Variants of a nanobody designed against a DUF317 protein

A tryptophan, the only aromatic residue of the site, lay among aliphatic and acidic side chains on the strands of the target, a DUF317 domain-containing protein from Pseudonocardiaceae. All structures and all effects of swaps were predicted by computation, and none was measured.

Target sequence: MTGHSGDEAHEQVHRLIDRGWSFVGTPTQGLLLRCYDASDAVDTLEVPATGDCLAWRTHVDGTGERVTWRSRGSLDDCVRALLELPEPTEHGRSGSAPERPS

Starting nanobody: EVQLLESGGGEVQPGGSLRLSCAASGFTFPAPLMHWYRQAPGKQREWVSTITFGGSAKYAESVKGRFTISRDNAKNTLYLQMSSLRAEDTAVYYCARGHFGEGFTWVWGQGTLVTVKP

The two are predicted to dock like this:
Amino acid sequence: MTGHSGDEAHEQVHRLIDRGWSFVGTPTQGLLLRCYDASDAVDTLEVPATGDCLAWRTHVDGTGERVTWRSRGSLDDCVRALLELPEPTEHGRSGSAPERPS
Amino acid sequence: EVQLLESGGGEVQPGGSLRLSCAASGFTFPAPLMHWYRQAPGKQREWVSTITFGGSAKYAESVKGRFTISRDNAKNTLYLQMSSLRAEDTAVYYCARGHFGEGFTWVWGQGTLVTVKP
Repeated sequence: MTGHSGDEAHEQVHRLIDRGWSFVGTPTQGLLLRCYDASDAVDTLEVPATGDCLAWRTHVDGTGERVTWRSRGSLDDCVRALLELPEPTEHGRSGSAPERPS
Repeated sequence: EVQLLESGGGEVQPGGSLRLSCAASGFTFPAPLMHWYRQAPGKQREWVSTITFGGSAKYAESVKGRFTISRDNAKNTLYLQMSSLRAEDTAVYYCARGHFGEGFTWVWGQGTLVTVKP
């Protein structure tokens, strides 16, 4: 055995699980999500059997669901983007409430 | 191929209760969010409730305390328990979820009619 983990995908998924993400599905058709109850947001990562992964953030408000961020790419790209994405926090809530059309 | 199918609508007296179901089939991934909407005759479709895969729920002000959204992830089924029904709740009720096929789209059921007799 010459060395490295043969499963870089499992390492990337594990980084999210360490941050409180839940895994649903299979390793080849995975769904990962993290719910932020205090800010009414959900982050989602889809890992299809083939093709690009898709990551996105949804906020739930009085008009329903609003997608506020998305990233498509390799598993590595999506995991890195999610780990760099600031958690939705109350810091921007009251003084920064959206006033623009939805 | 992908499909949402609502059931459980019907006629009910004011103050009565109904339980709506929405069966999902054909999707590769379960929905991170599922939603109920309704549309009364001559009005715009309006949001009723949303639930996350983990079970956190939100409601429109007009239904808070009277409606309860839930989901059974093992059965791929969404529910809406409606209580203390009023005439203004009369509408066709639709379930909805996001879907990534070739791109992101909304998938809607065909709807189930709820009539609350005046």

Numbering ran sequentially along each chain, with no antibody scheme. In the starting design, which served as the first lead, CDR1 placed Pro32 against that tryptophan, target Trp56, and Leu33 and His35 against target Glu65. CDR2, CDR3 and the framework also touched the target.

The swap L33S in CDR1 was predicted to be tolerated, leaving the current lead in place. Binder Leu33 had rested against target Val42, Val60 and Glu65, whereas serine only grazed Val42 and Glu65. The leucine's packing therefore appeared dispensable.

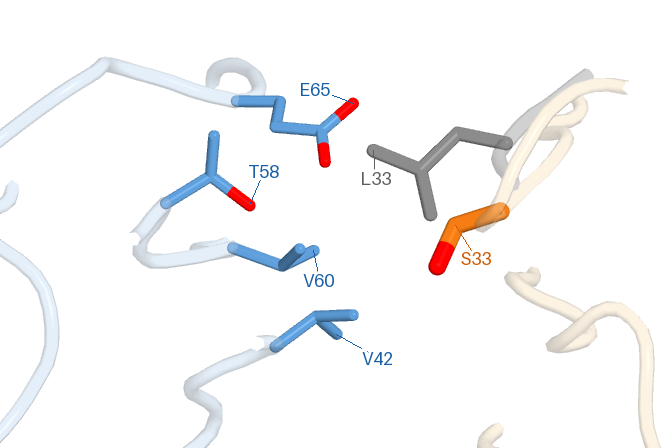
L33S beside target Val42, Val60 and Glu65, with the old side chain gray, the new one orange and target residues blue. Here and below, any dashes link polar atoms that lie close in one sampled model; the discussion ignores those that don't recur across predictions.

F29L/L33N/F100P came out behind in the prediction. In CDR1, Leu29 lost the phenylalanine's packing on target Gln29 and Glu46 through Pro48, although Asn33 hydrogen-bonded to target Thr58 and Glu65. In CDR3, Pro100 gave up target Leu54 and Trp56. Reduced packing was a plausible cause, but no single swap could be blamed.

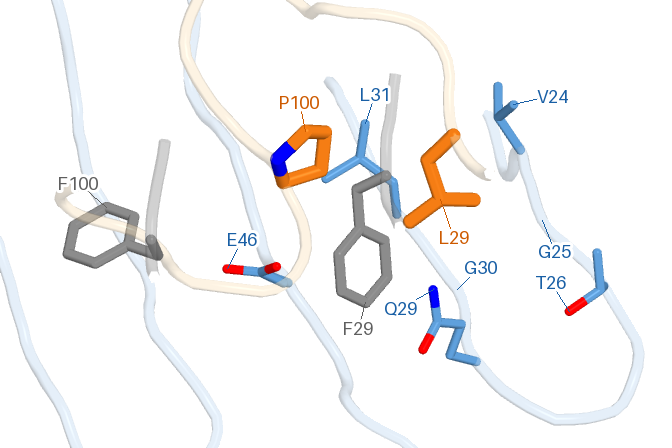
F29L and F100P with target Gln29, Leu31 and Glu46.

T52H in CDR2 came out about level and was not kept. Histidine lay against target Cys35 just as threonine had, so the larger side chain apparently added little.

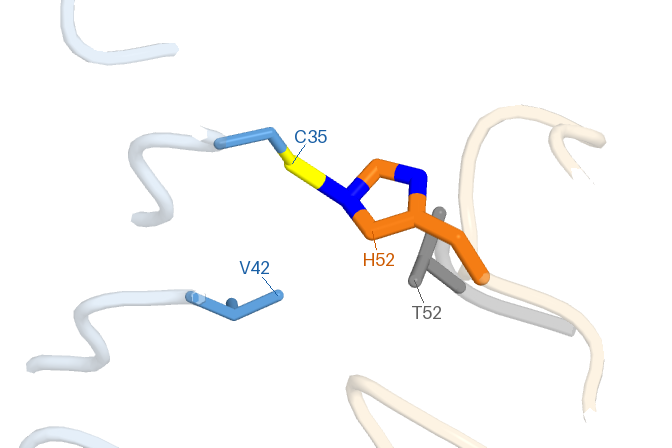
T52H beside target Cys35 and Val42.

G98L/F100P in CDR3 was predicted to be highly advantageous and became the current lead. Leu98 reached target Glu65, where glycine had made no stable contact. Pro100 kept the phenylalanine's contact with target Trp56, exchanged Leu54 for Val67 and formed a backbone hydrogen bond to Arg70. Binder Phe104 also met Arg70, and framework Tyr37 bonded to the backbone of target Thr63. Added bulk and a stiffer backbone may together have seated the loop better.

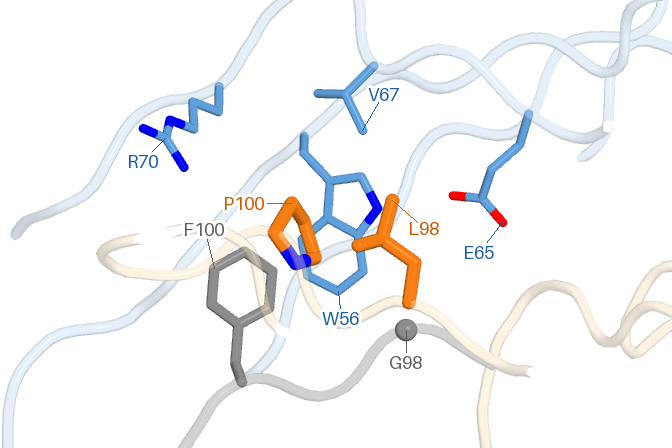
G98L/F100P with target Trp56, Glu65, Val67 and Arg70, the old binder overlaid on the new pose.

T28R/L33F/F53M fell far behind in the prediction. In CDR1, Arg28 replaced a glancing contact with a salt bridge to target Glu46, and Phe33 added target Val60. However, the pose shifted, Met53 in CDR2 lacked the phenylalanine's contact with target Val24, and binder Pro32 left target Trp56.

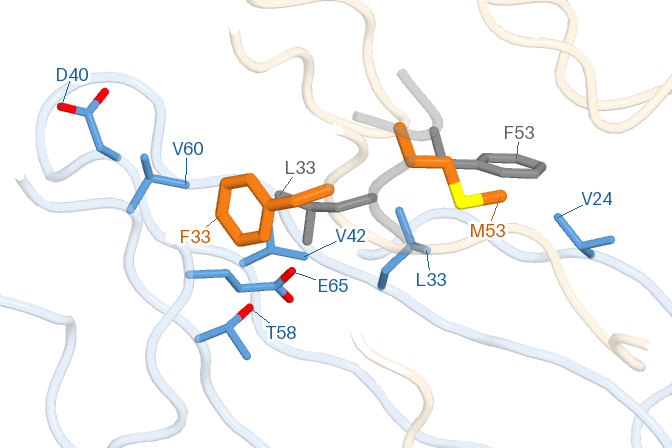
L33F and F53M with target Val24, Leu33, Val42 and Glu65.

P30I/P100R was predicted to be severely damaging. Ile30 in CDR1 only brushed target Leu31, on which proline had rested. Arg100 formed a salt bridge with target Glu46 and touched Leu54, but abandoned Trp56, Val67 and Arg70. Either proline may have helped hold its loop in shape.

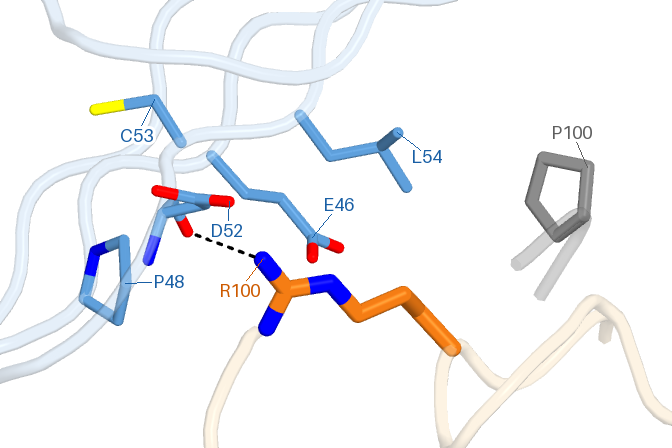
P100R near target Glu46, Pro48 and Leu54, the old binder overlaid on the new pose.

H35I also came out far behind. Binder His35 had lain against target Gly64 and hydrogen-bonded to Glu65, a bond that an isoleucine side chain cannot make. That loss was a possible cause, but the variant could not be placed reliably on the target.

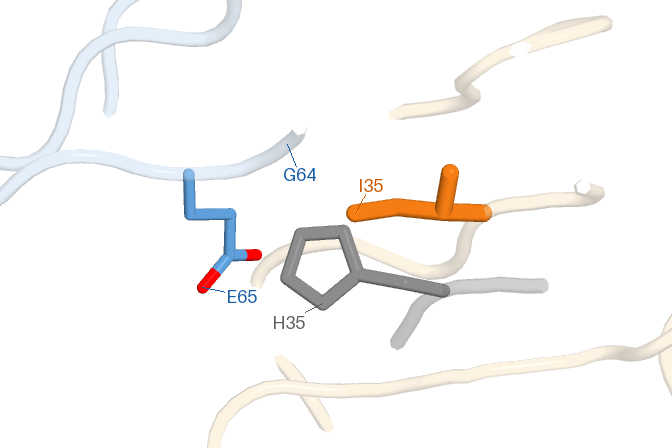
H35I with target Gly64 and Glu65.

F29K was predicted to be damaging. Lysine bonded to the backbone of target Gln29 and paired with Glu46, but gave up the ring's contacts with Gly30, Leu31 and Pro48. This patch seemed to favor broad aromatic packing over charge pairing.

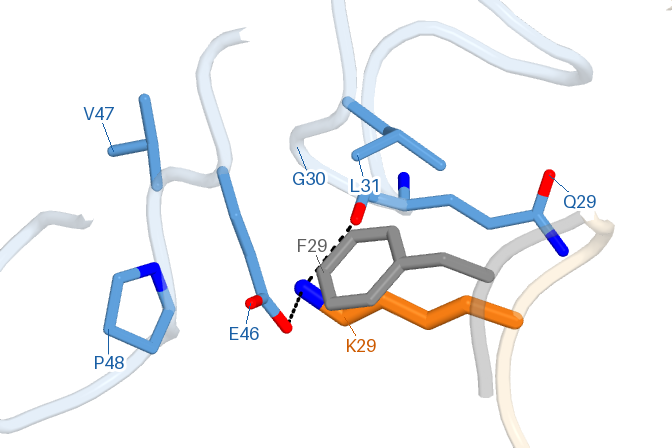
F29K among target Gln29, Leu31, Glu46 and Pro48.

The prediction put F29L/H99G/E102R far behind the current lead. The pose shifted, and Leu29 no longer reached target Glu46 or Pro48. In CDR3, Gly99 lost the histidine's hydrogen bond to target Glu46, while Arg102 turned a salt bridge with target Arg72 into a meeting of like charges. Any of these could have contributed.

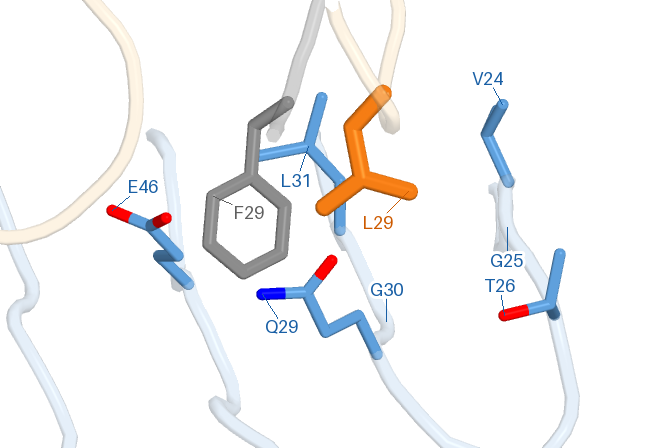
F29L near target Gly25, Gln29, Gly30 and Leu31.

T52D came out ahead in the prediction and was carried forward. Threonine had touched target Val42 in the current lead, whereas aspartate lay against Cys35, close to the like-charged Asp37. These local contacts did not explain the gain. Changes elsewhere may have helped, as binder Tyr37 settled against target Thr63, Pro100 reached target Leu54 and the Gly101 backbone bonded to target Arg72.

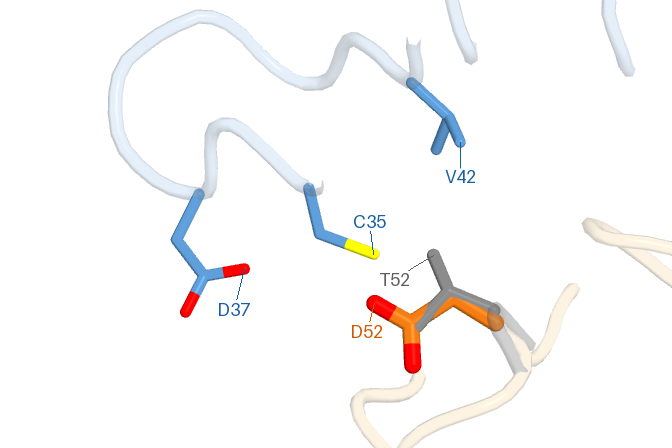
T52D beside target Cys35, Asp37 and Val42.

F53V in CDR2 was predicted to be damaging. Valine still touched target Val24 and Leu33, but probably covered these hydrophobic residues less fully than the ring had. The bond from binder Gly101 to target Arg72 also disappeared.

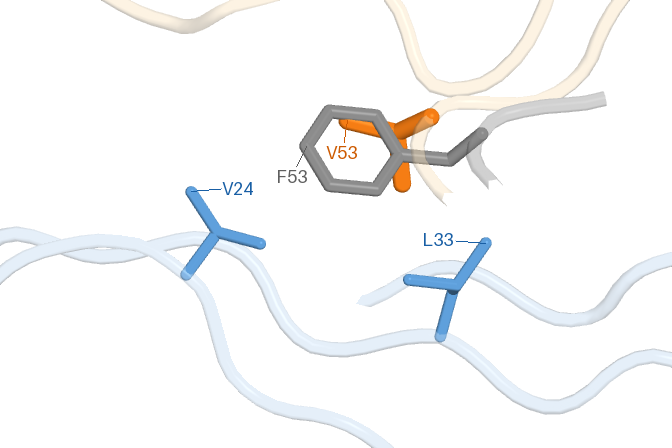
F53V against target Val24 and Leu33.

On its own, L33F was predicted to be tolerated, and it was not adopted. The ring retained the leucine's partners and added target Ala41, while binder Tyr37 lost its bond to target Thr63. Position 33 thus accepted both a small polar residue and a large aromatic one.

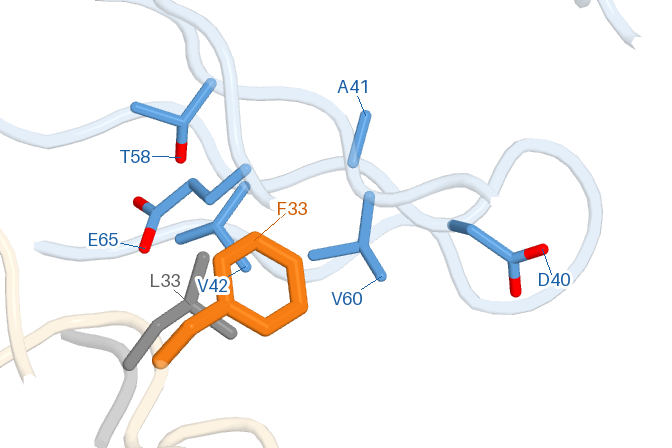
L33F among target Ala41, Val42, Thr58, Val60 and Glu65.

F104I in CDR3 came out behind. Isoleucine preserved the contacts with target Trp56, Val67 and Arg70 and even added Leu54, although binder His35, Tyr37 and Gly101 lost contacts. A flat ring may have suited the tryptophan and arginine better than a branched chain did.

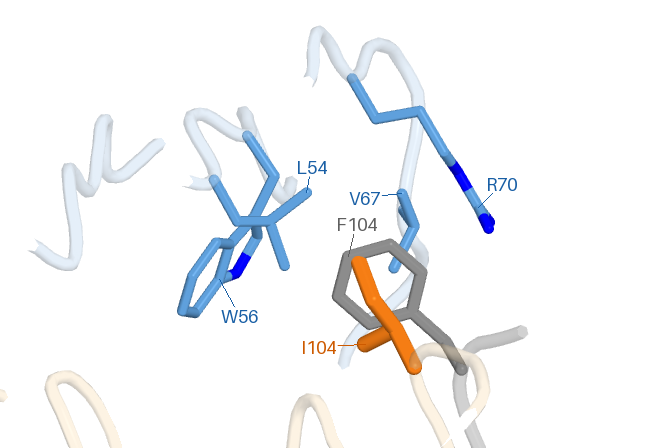
F104I with target Leu54, Trp56, Val67 and Arg70.

G54F/G101M/E102G was predicted to be advantageous and became the current lead. In CDR2, where glycine had made no lasting contact, Phe54 covered target Ser22, Val24, Leu33 and Cys35. In CDR3, Met101 lost the backbone bond to target Arg72, and neither it nor Gly102 engaged the target steadily. Covering the largely hydrophobic patch was the likeliest explanation, though G54F was never tested alone.

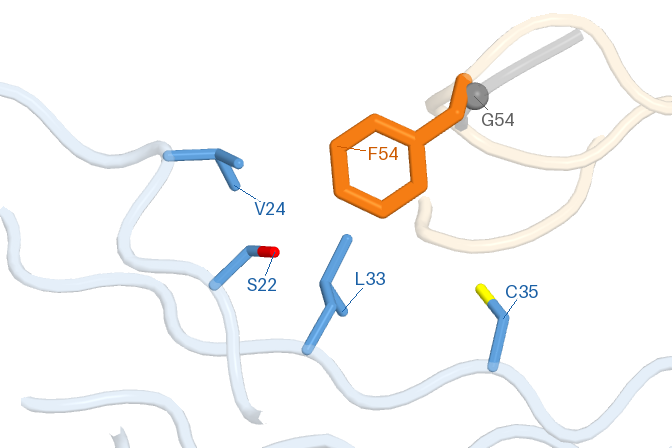
G54F against target Ser22, Val24, Leu33 and Cys35.

F29Y/P100K/M101R came out far behind in the prediction. The nanobody took a different pose, with Tyr29 displaced from the patch around target Pro48 to Cys35, Asp37 and Val42. Lys100 met target Cys35 instead of Leu54 and Trp56, and Arg101 found no steady partner. The rearrangement obscured each swap's role.

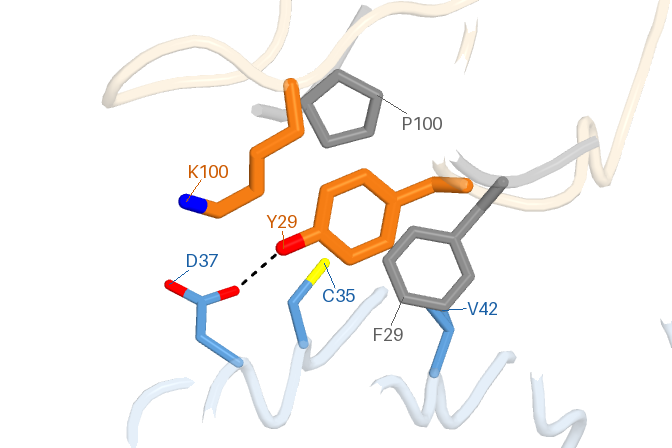
F29Y and P100K with target Cys35, Asp37 and Val42, the old binder overlaid on the new pose.

F54L/M101Y/W106N was predicted to be strongly damaging. It removed both the Phe54 ring and CDR3 Trp106, which had leaned on target Glu65, while position 101 had no stable contact to lose. Lost aromatic packing may have mattered, but no dependable pose emerged to show it.

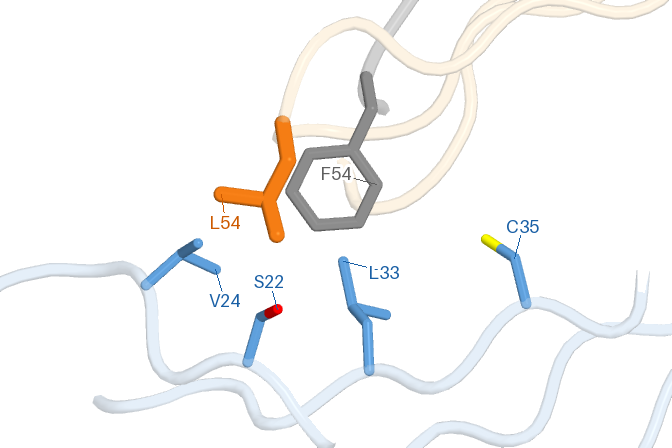
F54L with target Ser22, Val24, Leu33 and Cys35.

H35S/D52A/F53L came out about even with the current lead and was not retained. Ser35 preserved the hydrogen bond to target Glu65, consistent with a need for a donor there. Ala52 only skimmed target Cys35 but removed the charge near Asp37, and Leu53 kept target Leu33 while losing Val24. New contacts from binder Tyr37 to target Gly64 and Glu65 may have offset the losses.

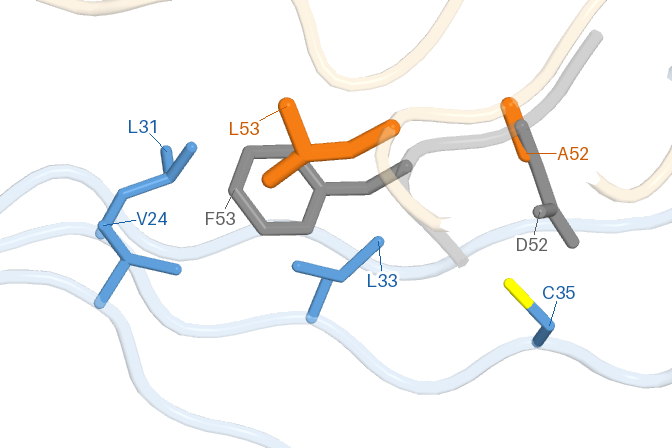
D52A and F53L with target Val24, Leu31, Leu33 and Cys35.

The best design overall carried T52D/G54F/G98L/F100P/G101M/E102G and came out far ahead of the start, with a confidently predicted interface.

Final sequence: EVQLLESGGGEVQPGGSLRLSCAASGFTFPAPLMHWYRQAPGKQREWVSTIDFFGSAKYAESVKGRFTISRDNAKNTLYLQMSSLRAEDTAVYYCARLHPMGGFTWVWGQGTLVTVKP

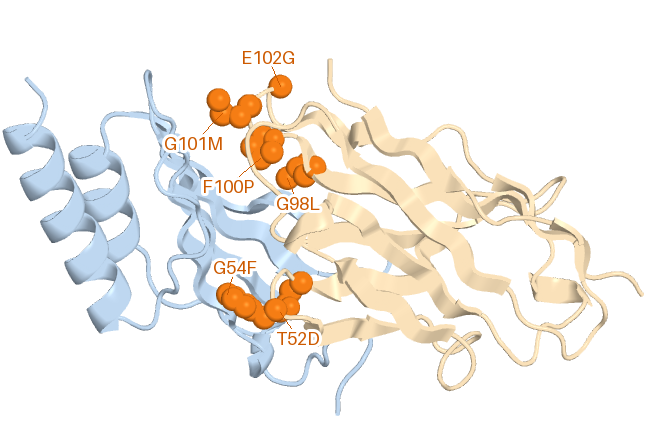
The whole final complex, with the target pale blue, the binder pale orange and side chains that differ from the start as orange spheres.

The predictions favored hydrophobic cover over three parts of the target. Binder Phe29 spanned target Gln29, Leu31, Glu46 and Pro48, and every variant that replaced it fell behind. Binder Phe53 and Phe54 covered target Val24 and Leu33, while binder Pro32, Pro100 and Phe104 gathered around target Trp56. Pro100 was favored together with Leu98, and neither was tested alone. At target Glu65, the preferred arrangement combined a hydrogen-bond donor at binder position 35 with packing from Leu98 and Trp106. Aspartate was preferred to threonine at binder position 52, for unclear reasons, and position 33 was permissive.

The predictions disfavored isoleucine at binder position 35, smaller branched residues in place of the rings at 53 and 104, and variants with a long basic side chain at 100. They also argued against trading packing for charge, since every variant that gained a salt bridge to target Glu46 lost packing and came out behind.